Side-chain swaps in a minibinder against a bacterial SET domain methyltransferase

The target was a bacterial SET domain-containing protein-lysine N-methyltransferase, or possibly one domain of it. The site spanned several strands, their neighboring loops and a helical stretch near the C-terminus.

Target sequence: MTEIKSSPHIGRSARGVFARRTFHPGDVIEIAPVILIPNTQRALIRQTVLENYVFDWGGGSTAVALGYGSLYNHAYDPNAHYCQDIDRKTLEFSAIRDIAAGDEITVNYNGSSESSLPMWFEVKDRD

The starting design was an 85-residue minibinder that met this site with three helices.

Starting sequence: SEKERRGYLEIIKRALRRYEERGSSERLRLKLANDIVYLGIKAYPGDEEVIRIFLSLALEIFDPDVPVERVIERAREIGLLPPKQ

Modelled complex:
């Protein structure tokens, strides 16, 4: 499904996750299990390289994704999207464009942040 | 494209089913609400009427006083989820 290679994108590492087959919009690329890190340990993680690989998980916890989940690089015009499944403790990575074999799979870690939602509502109210 | 639109909607539908099954903390309600708006706008670019519908749904998801059941009922009413079986 996926493999790690050198990447020209700047992200969480000098390497990226590349598709080994075609994905179409809506296809699930990976369901990555996570290891939860309770809030009481968050400061310890900040002292390690893992700080660059964590996801917010809610309830004051963070997560490191297994499989390839913490390794997808960031792009502002990505070809994939991720969602949390809190109860299953997984991250679902899905294609939002056609992805060919050999393409790097990228996500936008900033595009769905909490700060974005107030901006959308503020712009809508002014119109 | 039509293919990409269906893909965005499929991602939204899967997220709404997870919400129906389990509910969510405040932070994850905010993530879901933002995803609904983001993917909805990409699914129907420039369609103010449809975008307004997605914004309305996102506002209900964001509101902690709106129960999961009402959100799901609204999603069915606007065609994002199939009718109850």
């Amino acid at each position: 499904m996926t493999e790690i290679k050198s990447s020209p994108h700047i992200g969480r590492s000098a390497r990226g996750v590349f598709a080994r087959r075609t994905f179409h919009p809506g296809d699930v690329i990976e369901i990555a299990p996570v290891i939860l890190i309770p809030n009481t340990q968050r400061a310890l993680i900040r002292q390690t390289v893992l700080e660059n690989y964590v996801f917010d998980w809610g309830g004051g916890s963070t997560a490191v994704a297994l499989g390839y989940g913490s390794l997808y690089n960031h792009a502002y015009d990505p070809n994939a999207h991720y969602c949390q499944d809190i109860d299953r403790k997984t991250l679902e990575f899905s294609a939002i464009r056609d992805i060919a074999a050999g393409d790097e799979i990228t996500v936008n870690y900033n595009g769905s942040s909490e700060s974005s939602l107030p901006m959308w509502f503020e712009v809508k109210d002014r119109d | 494209s039509e293919k990409e639109r269906r893909g965005y909607l499929e991602i939204i539908k899967r997220a709404l089913r997870r919400y129906e099954e389990r509910g969510s903390s405040e932070r994850l309600r905010l993530k879901l609400a933002n995803d609904i708006v983001y993917l909805g706008i990409k699914a129907y670019p420039g369609d103010e009427e449809v975008i307004r519908i997605f914004l309305s749904l996102a506002l209900e998801i964001f509101d902690p006083d709106v129960p999961v059941e009402r959100v799901i009922e609204r999603a069915r009413e606007i065609g994002l989820l199939p009718p109850k079986q």

Every structure and outcome here was computed, with a structure prediction model's rating of the interface standing in for an assay. Each mutant was made from the running best and compared with it.

The first mutant was F62→W, in the binder's third helix, where the phenylalanine had no stable contact with the target. Predicted affinity was essentially unchanged, so the starting design stayed. The tryptophan reached target L117, but the larger ring apparently added little.

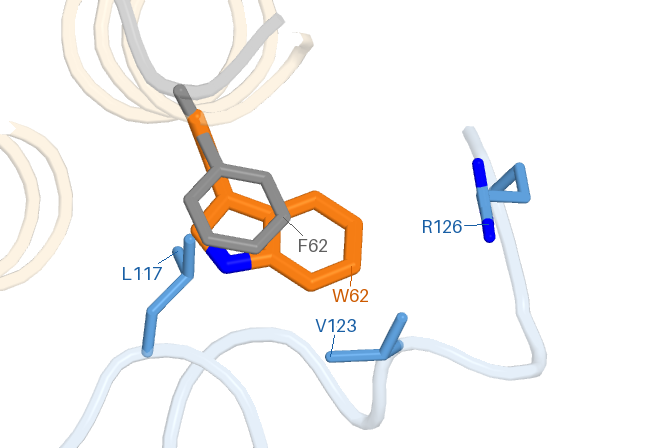
F62→W, with the old side chain in gray, the new one in orange, and target L117, V123 and R126 in blue. In every panel, a dashed line is a polar contact in that particular model; only those that persist from model to model count as bonds in the text.

R52→Q changed another third-helix residue with no lasting target partner. This mutant was predicted to bind more weakly and was dropped. The glutamine had no partner either, so the contacts did not explain the loss.

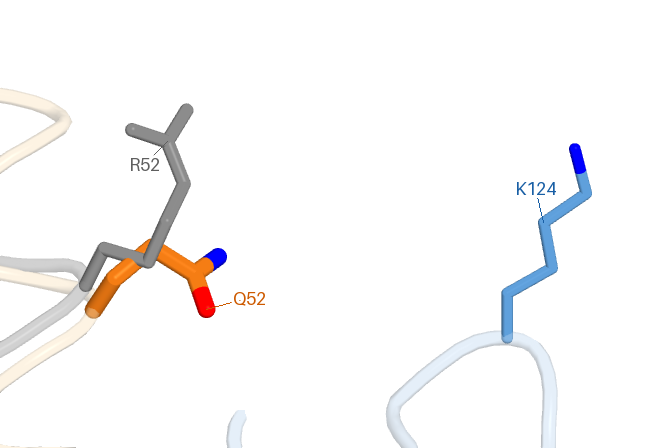
R52→Q, shown with target K124.

Next came Y8→I + L55→F. In the first helix, Y8 lay against target I96 and hydrogen-bonded to its backbone, while L55 in the third grazed target F121. Predicted affinity increased, and the pair became the running best. I8 kept the packing against I96 without the hydrogen bond, and F55 had no consistent contact. Elsewhere, binder E4 met target R97 and binder L39 met target H81. The helices may have seated better, though neither swap could be credited alone.

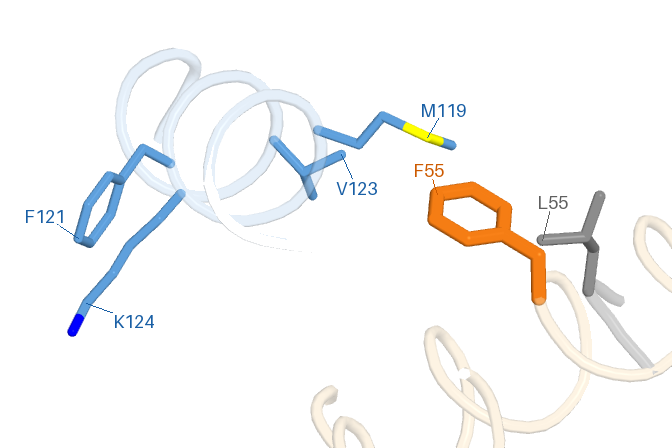
L55→F, with target M119, F121, V123 and K124.

Y38→T + K42→R altered the second helix, where Y38 rested on target H81 and G111 and K42 formed a salt bridge with target D77. By the model, the mutant was less likely to bind, and it was set aside. The small threonine only brushed the ring's former partners, and R42 traded the salt bridge for contact with target P78 and I96. Either loss could have been responsible.

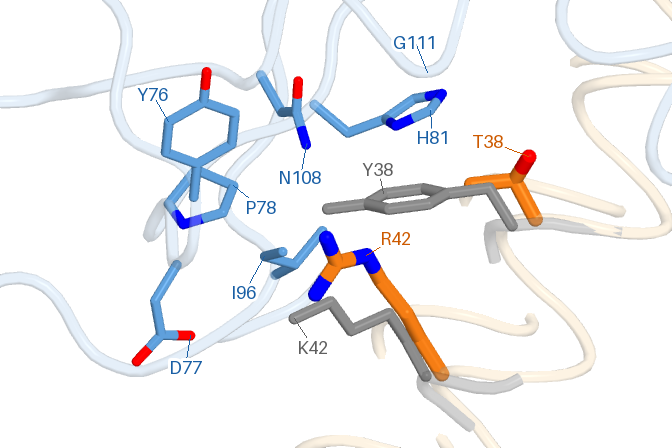
Y38→T + K42→R, with target residues including D77, P78, H81, I96 and G111.

In R18→N + D35→T, the first-helix arginine had touched target D85 and paired with E92, and the second-helix aspartate had hydrogen-bonded to target H81. Predicted affinity decreased, and neither swap was kept. N18 found no regular partner, T35 only skimmed target H81 and C83, and binder K31 lost its hydrogen bond to the backbone of target Y82. The cost probably lay somewhere among these missing polar links.

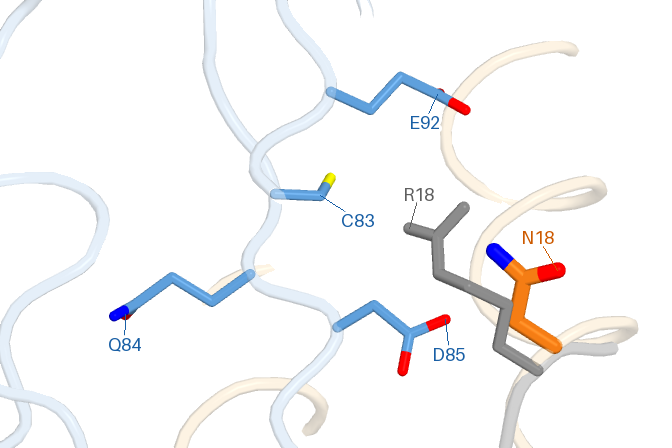
R18→N, with target C83, Q84, D85 and E92.

G7→E + R18→E replaced the same arginine along with a first-helix glycine that sat lightly against target P25 and G26. The model rated this mutant far less likely to bind, and it was discarded. It could not be placed on the target with confidence. Plausibly, E18 repelled the acidic D85 and E92 of the target, or E7 crowded the loop that glycine had fitted beside.

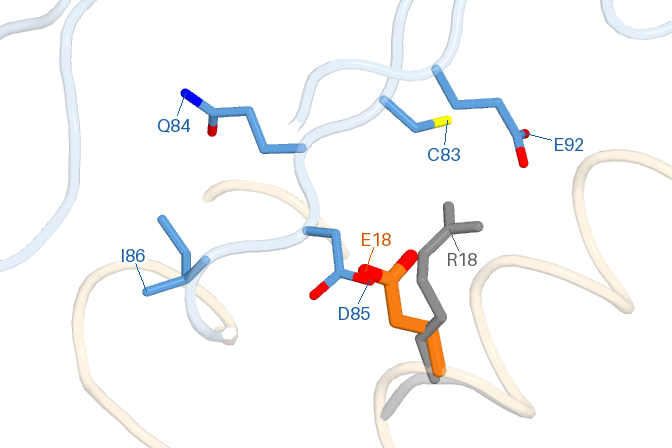
R18→E laid onto the earlier design's pose, with target residues including D85 and E92.

R14→E + K31→S exchanged two basic residues. R14, in the first helix, made a salt bridge with target E92 and hydrogen bonds to S94 and the G26 backbone. K31, in the second, bonded to the backbone of target Y82. Predicted affinity fell sharply, leaving the running best in place. No reliable binding arrangement emerged. A negative charge facing E92 was a likely cause, although the shortened side chain at binder position 31 may have contributed.

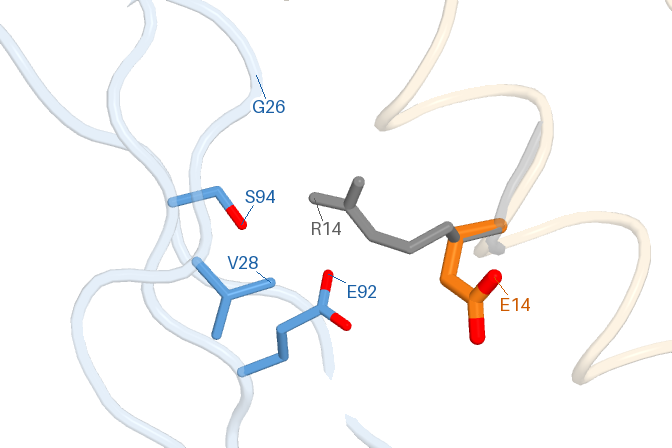
R14→E laid onto the earlier design's pose, with target G26, V28, E92 and S94.

R22→L + N34→S followed. First-helix R22 formed salt bridges with target D85 and D87 but sat near the like-charged R88, while second-helix N34 grazed target S112, S116 and W120. The mutant was predicted to bind about as tightly and was not adopted. L22 leaned on D87, and S34 hydrogen-bonded to the backbone of target S112 and S113. Binder E21 also paired with target R88, so gains may have offset the lost bridges.

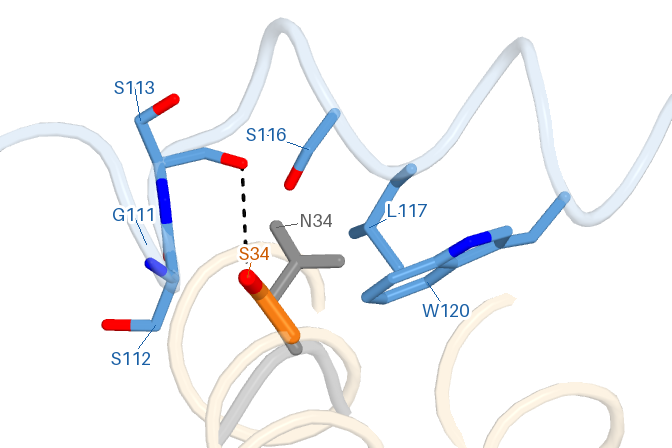
N34→S, with target residues including S112, S113, L117 and W120.

D35→M changed only the binder aspartate that hydrogen-bonded to target H81. Weaker binding was predicted, and the aspartate stayed. Methionine settled against target C83 without that bond, while binder K31 shifted from target Y82 to Q84. This suggested that nonpolar contact was a poor substitute for the link to the histidine, which the earlier threonine had also lacked.

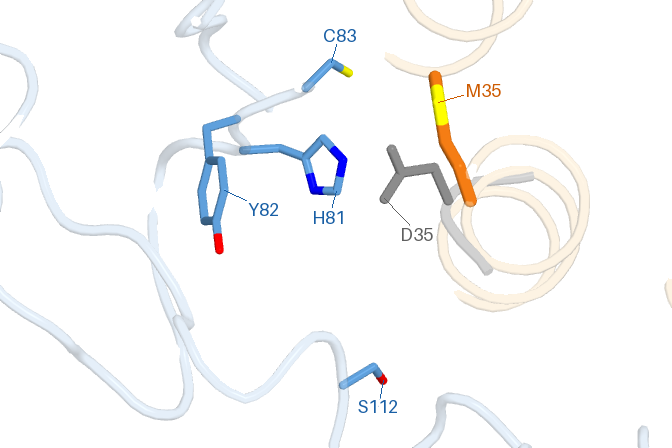
D35→M, with target H81, Y82, C83 and S112.

With I8→R, a charged side chain replaced the first-helix isoleucine resting on target I96. The mutant was predicted to bind much more weakly and was rejected. Arginine still lay against I96, so the contacts offered no clear explanation. One possibility was the cost of holding a charge against a nonpolar side chain, which neither tyrosine nor isoleucine had to pay.

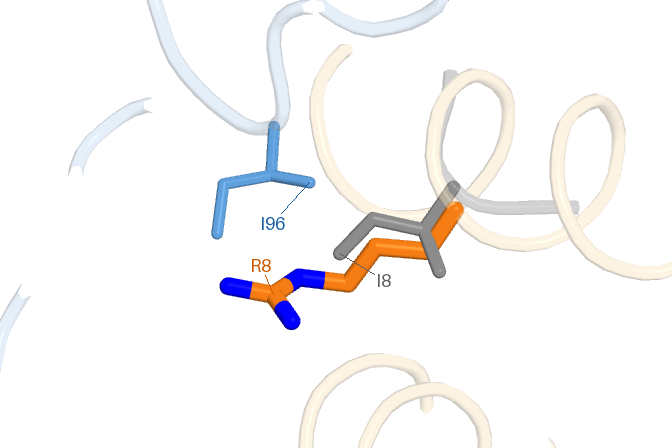
I8→R, with target I96.

I11→V trimmed one carbon from a first-helix residue nestled against target G26 and S94. Predicted affinity hardly moved, and isoleucine was retained. Valine made only glancing contacts with these and nearby residues, so the spot seemed to tolerate a slightly looser nonpolar fit.

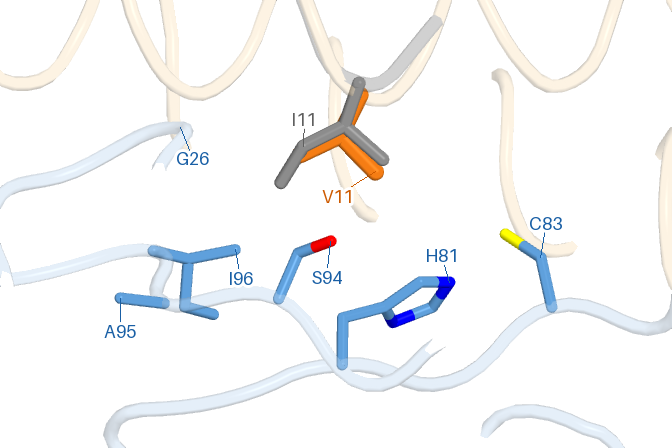
I11→V, with target residues including G26, H81, C83 and S94.

E4→K reversed a charge early in the first helix, where the glutamate lay against target P25 and R97. A large decrease in predicted affinity ruled it out. Lysine lost the R97 contact and only brushed target P25 and I96. Repulsion from the target arginine was a reasonable explanation, even though the glutamate had not formed a salt bridge with it.

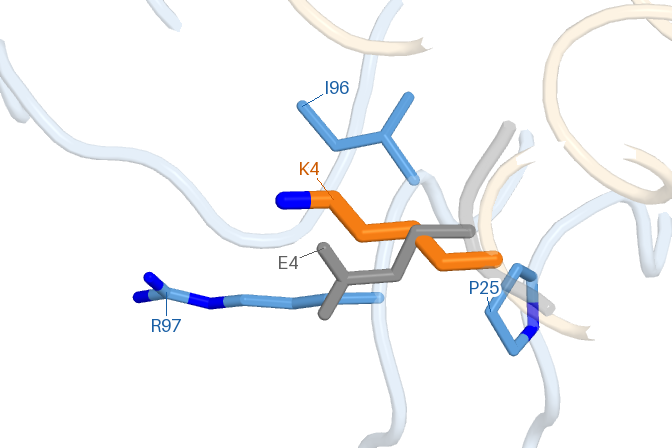
E4→K, with target P25, I96 and R97.

E20→R + D35→N combined a first-helix position that had no regular target contact with the binder's partner for target H81. By the model, binding was about as likely as before, and the running best stood. R20 remained free of steady contacts, while N35 kept the hydrogen bond and touched target C83. Set beside threonine and methionine, asparagine suggested that the bond mattered more than the negative charge.

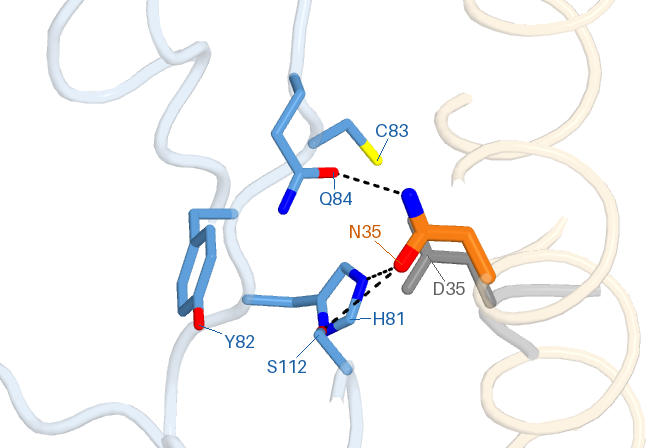
D35→N, with target residues including H81, C83 and S112.

R22→N + A58→I replaced the binder arginine that bridged to target D85 and D87, plus a third-helix alanine with no stable target contact. Predicted affinity stayed level, and neither swap was carried forward. N22 hydrogen-bonded to D85 and touched D87, while I58 found no partner. Binder E21 again paired with target R88, perhaps helping to make the arginine dispensable.

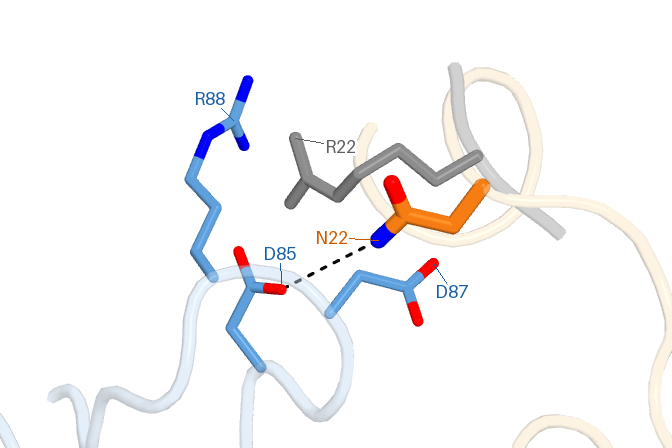
R22→N, with target D85, D87 and R88.

I41→E + F62→R put charges in place of two nonpolar residues. I41, in the second helix, had no persistent target contact, and F62 now just grazed target W120. The mutant was predicted to bind more tightly and became the running best. R62 lay against target L117, as arginine can do with the nonpolar stretch of its side chain, while E41 had no steady partner. Tryptophan had also reached L117 without benefit, so that contact alone did not explain the gain.

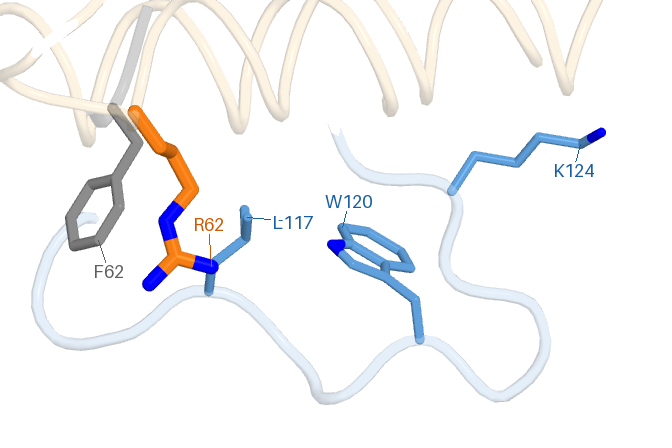
F62→R, with target L117, W120 and K124.

R62→F then restored phenylalanine in place of the arginine on target L117, leaving binder E41 as it was. Predicted affinity decreased, so R62 stayed. Phenylalanine touched both L117 and F121 of the target, a reminder that added contact need not improve a prediction. The comparison showed that arginine was favored here when E41 was present, possibly for its charge or polarity.

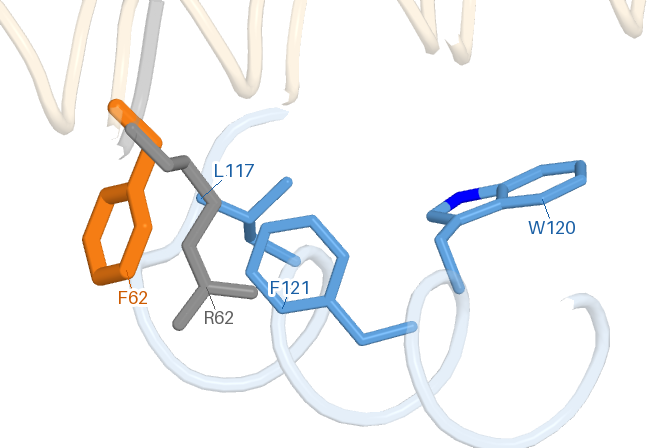
R62→F, with target L117, W120 and F121.

G7→R + R27→P changed the binder glycine beside target P25 and G26, and a second-helix arginine that paired with target D56 and touched G58. Binding became far less likely by the model, and both swaps were dropped. The prediction gave no trustworthy placement. Proline cannot form the salt bridge and may have disturbed the helix. Crowding at binder position 7 would also fit, as with glutamate, but neither swap of that glycine was tested alone.

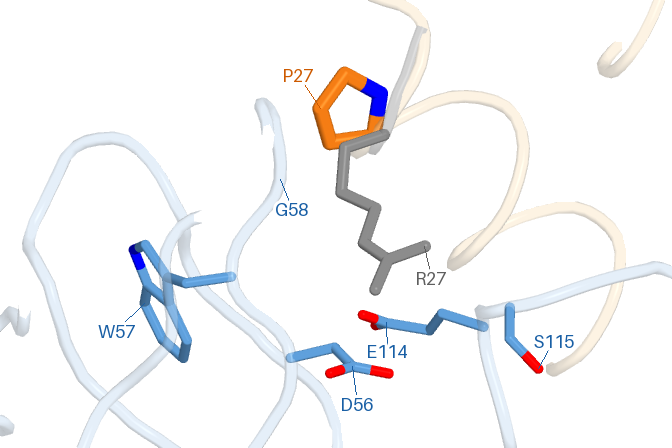
R27→P laid onto the earlier design's pose, with target residues including D56, W57 and G58.

L28→S put a small polar residue in the second helix, where leucine had rested on target I86. Tighter binding was predicted, and serine joined the running best. It made only faint contact with target I86 and D87, so no new interaction accounted for the gain. A smaller, water-friendly side chain may simply have suited the edge of this charged loop.

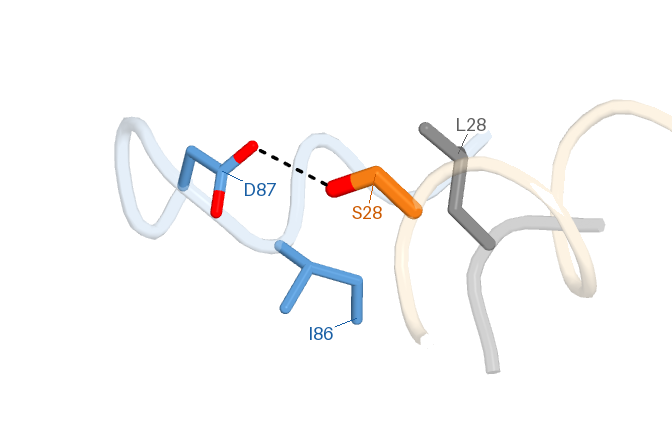
L28→S, with target I86 and D87.

I11→E + S28→T altered the binder isoleucine against target G26 and S94, and the serine beside target I86 and D87. Predicted affinity dropped steeply, and the mutant was not kept. The model could not settle on a dependable complex. Burying a charge where isoleucine and valine had both fitted seemed the likelier problem, although the threonine's share was unknown.

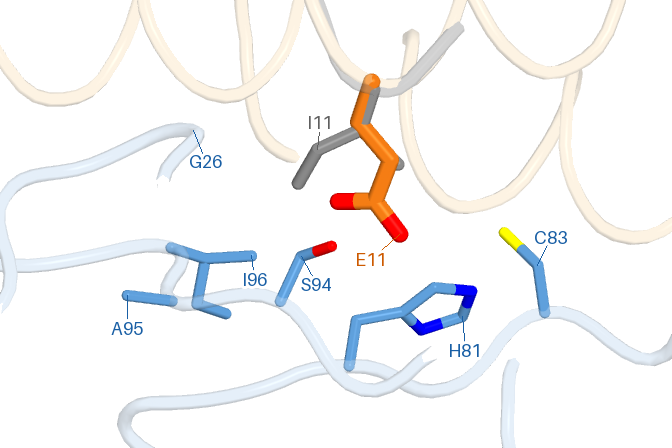
I11→E laid onto the earlier design's pose, with target residues including G26, H81, C83 and S94.

The best design overall carried Y8→I + L28→S + I41→E + L55→F + F62→R. It was predicted to bind far more tightly than the start, and its interface was modelled with confidence.

Final sequence: SEKERRGILEIIKRALRRYEERGSSERSRLKLANDIVYLGEKAYPGDEEVIRIFFSLALEIRDPDVPVERVIERAREIGLLPPKQ

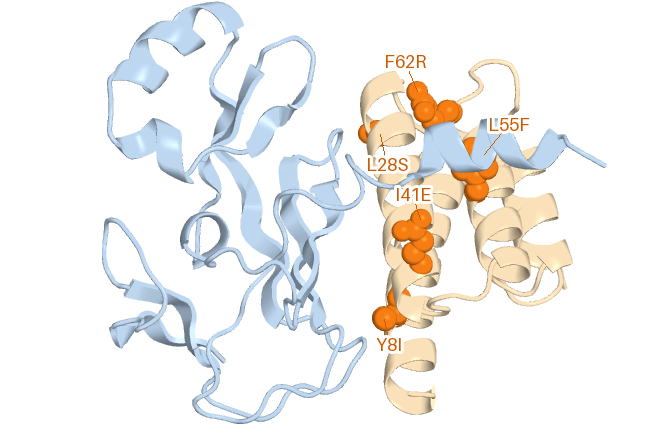
The whole final complex, with the target in pale blue, the binder in pale orange and the side chains that differ from the start as orange spheres.

Along the binder's first helix, the predictions favored charges that complemented the target: K3 by target D98, E4 by target R97, and R14 and R18 by target E92. Between them, they favored nonpolar side chains, with I8 on target I96 and isoleucine or valine at position 11 near target G26 and S94. Binder position 22 was more forgiving.

On the second helix, the model preferred a hydrogen-bonding aspartate or asparagine at position 35 for target H81, with binder Y38 and L39 against that same histidine, and serine over leucine at position 28. In the final complex, binder V37, F55 and L59 covered the nonpolar patch of target L117, W120 and F121. Arginine was favored at binder positions 52 and 62, although neither held a steady contact there.

The clearest things to avoid, by these predictions, were a positive charge at binder position 4 or 8 and loss of the hydrogen bond to target H81. Large side chains at binder position 7, acids at 11, 14 or 18, and proline at 27 also looked risky, though each was seen only alongside another swap.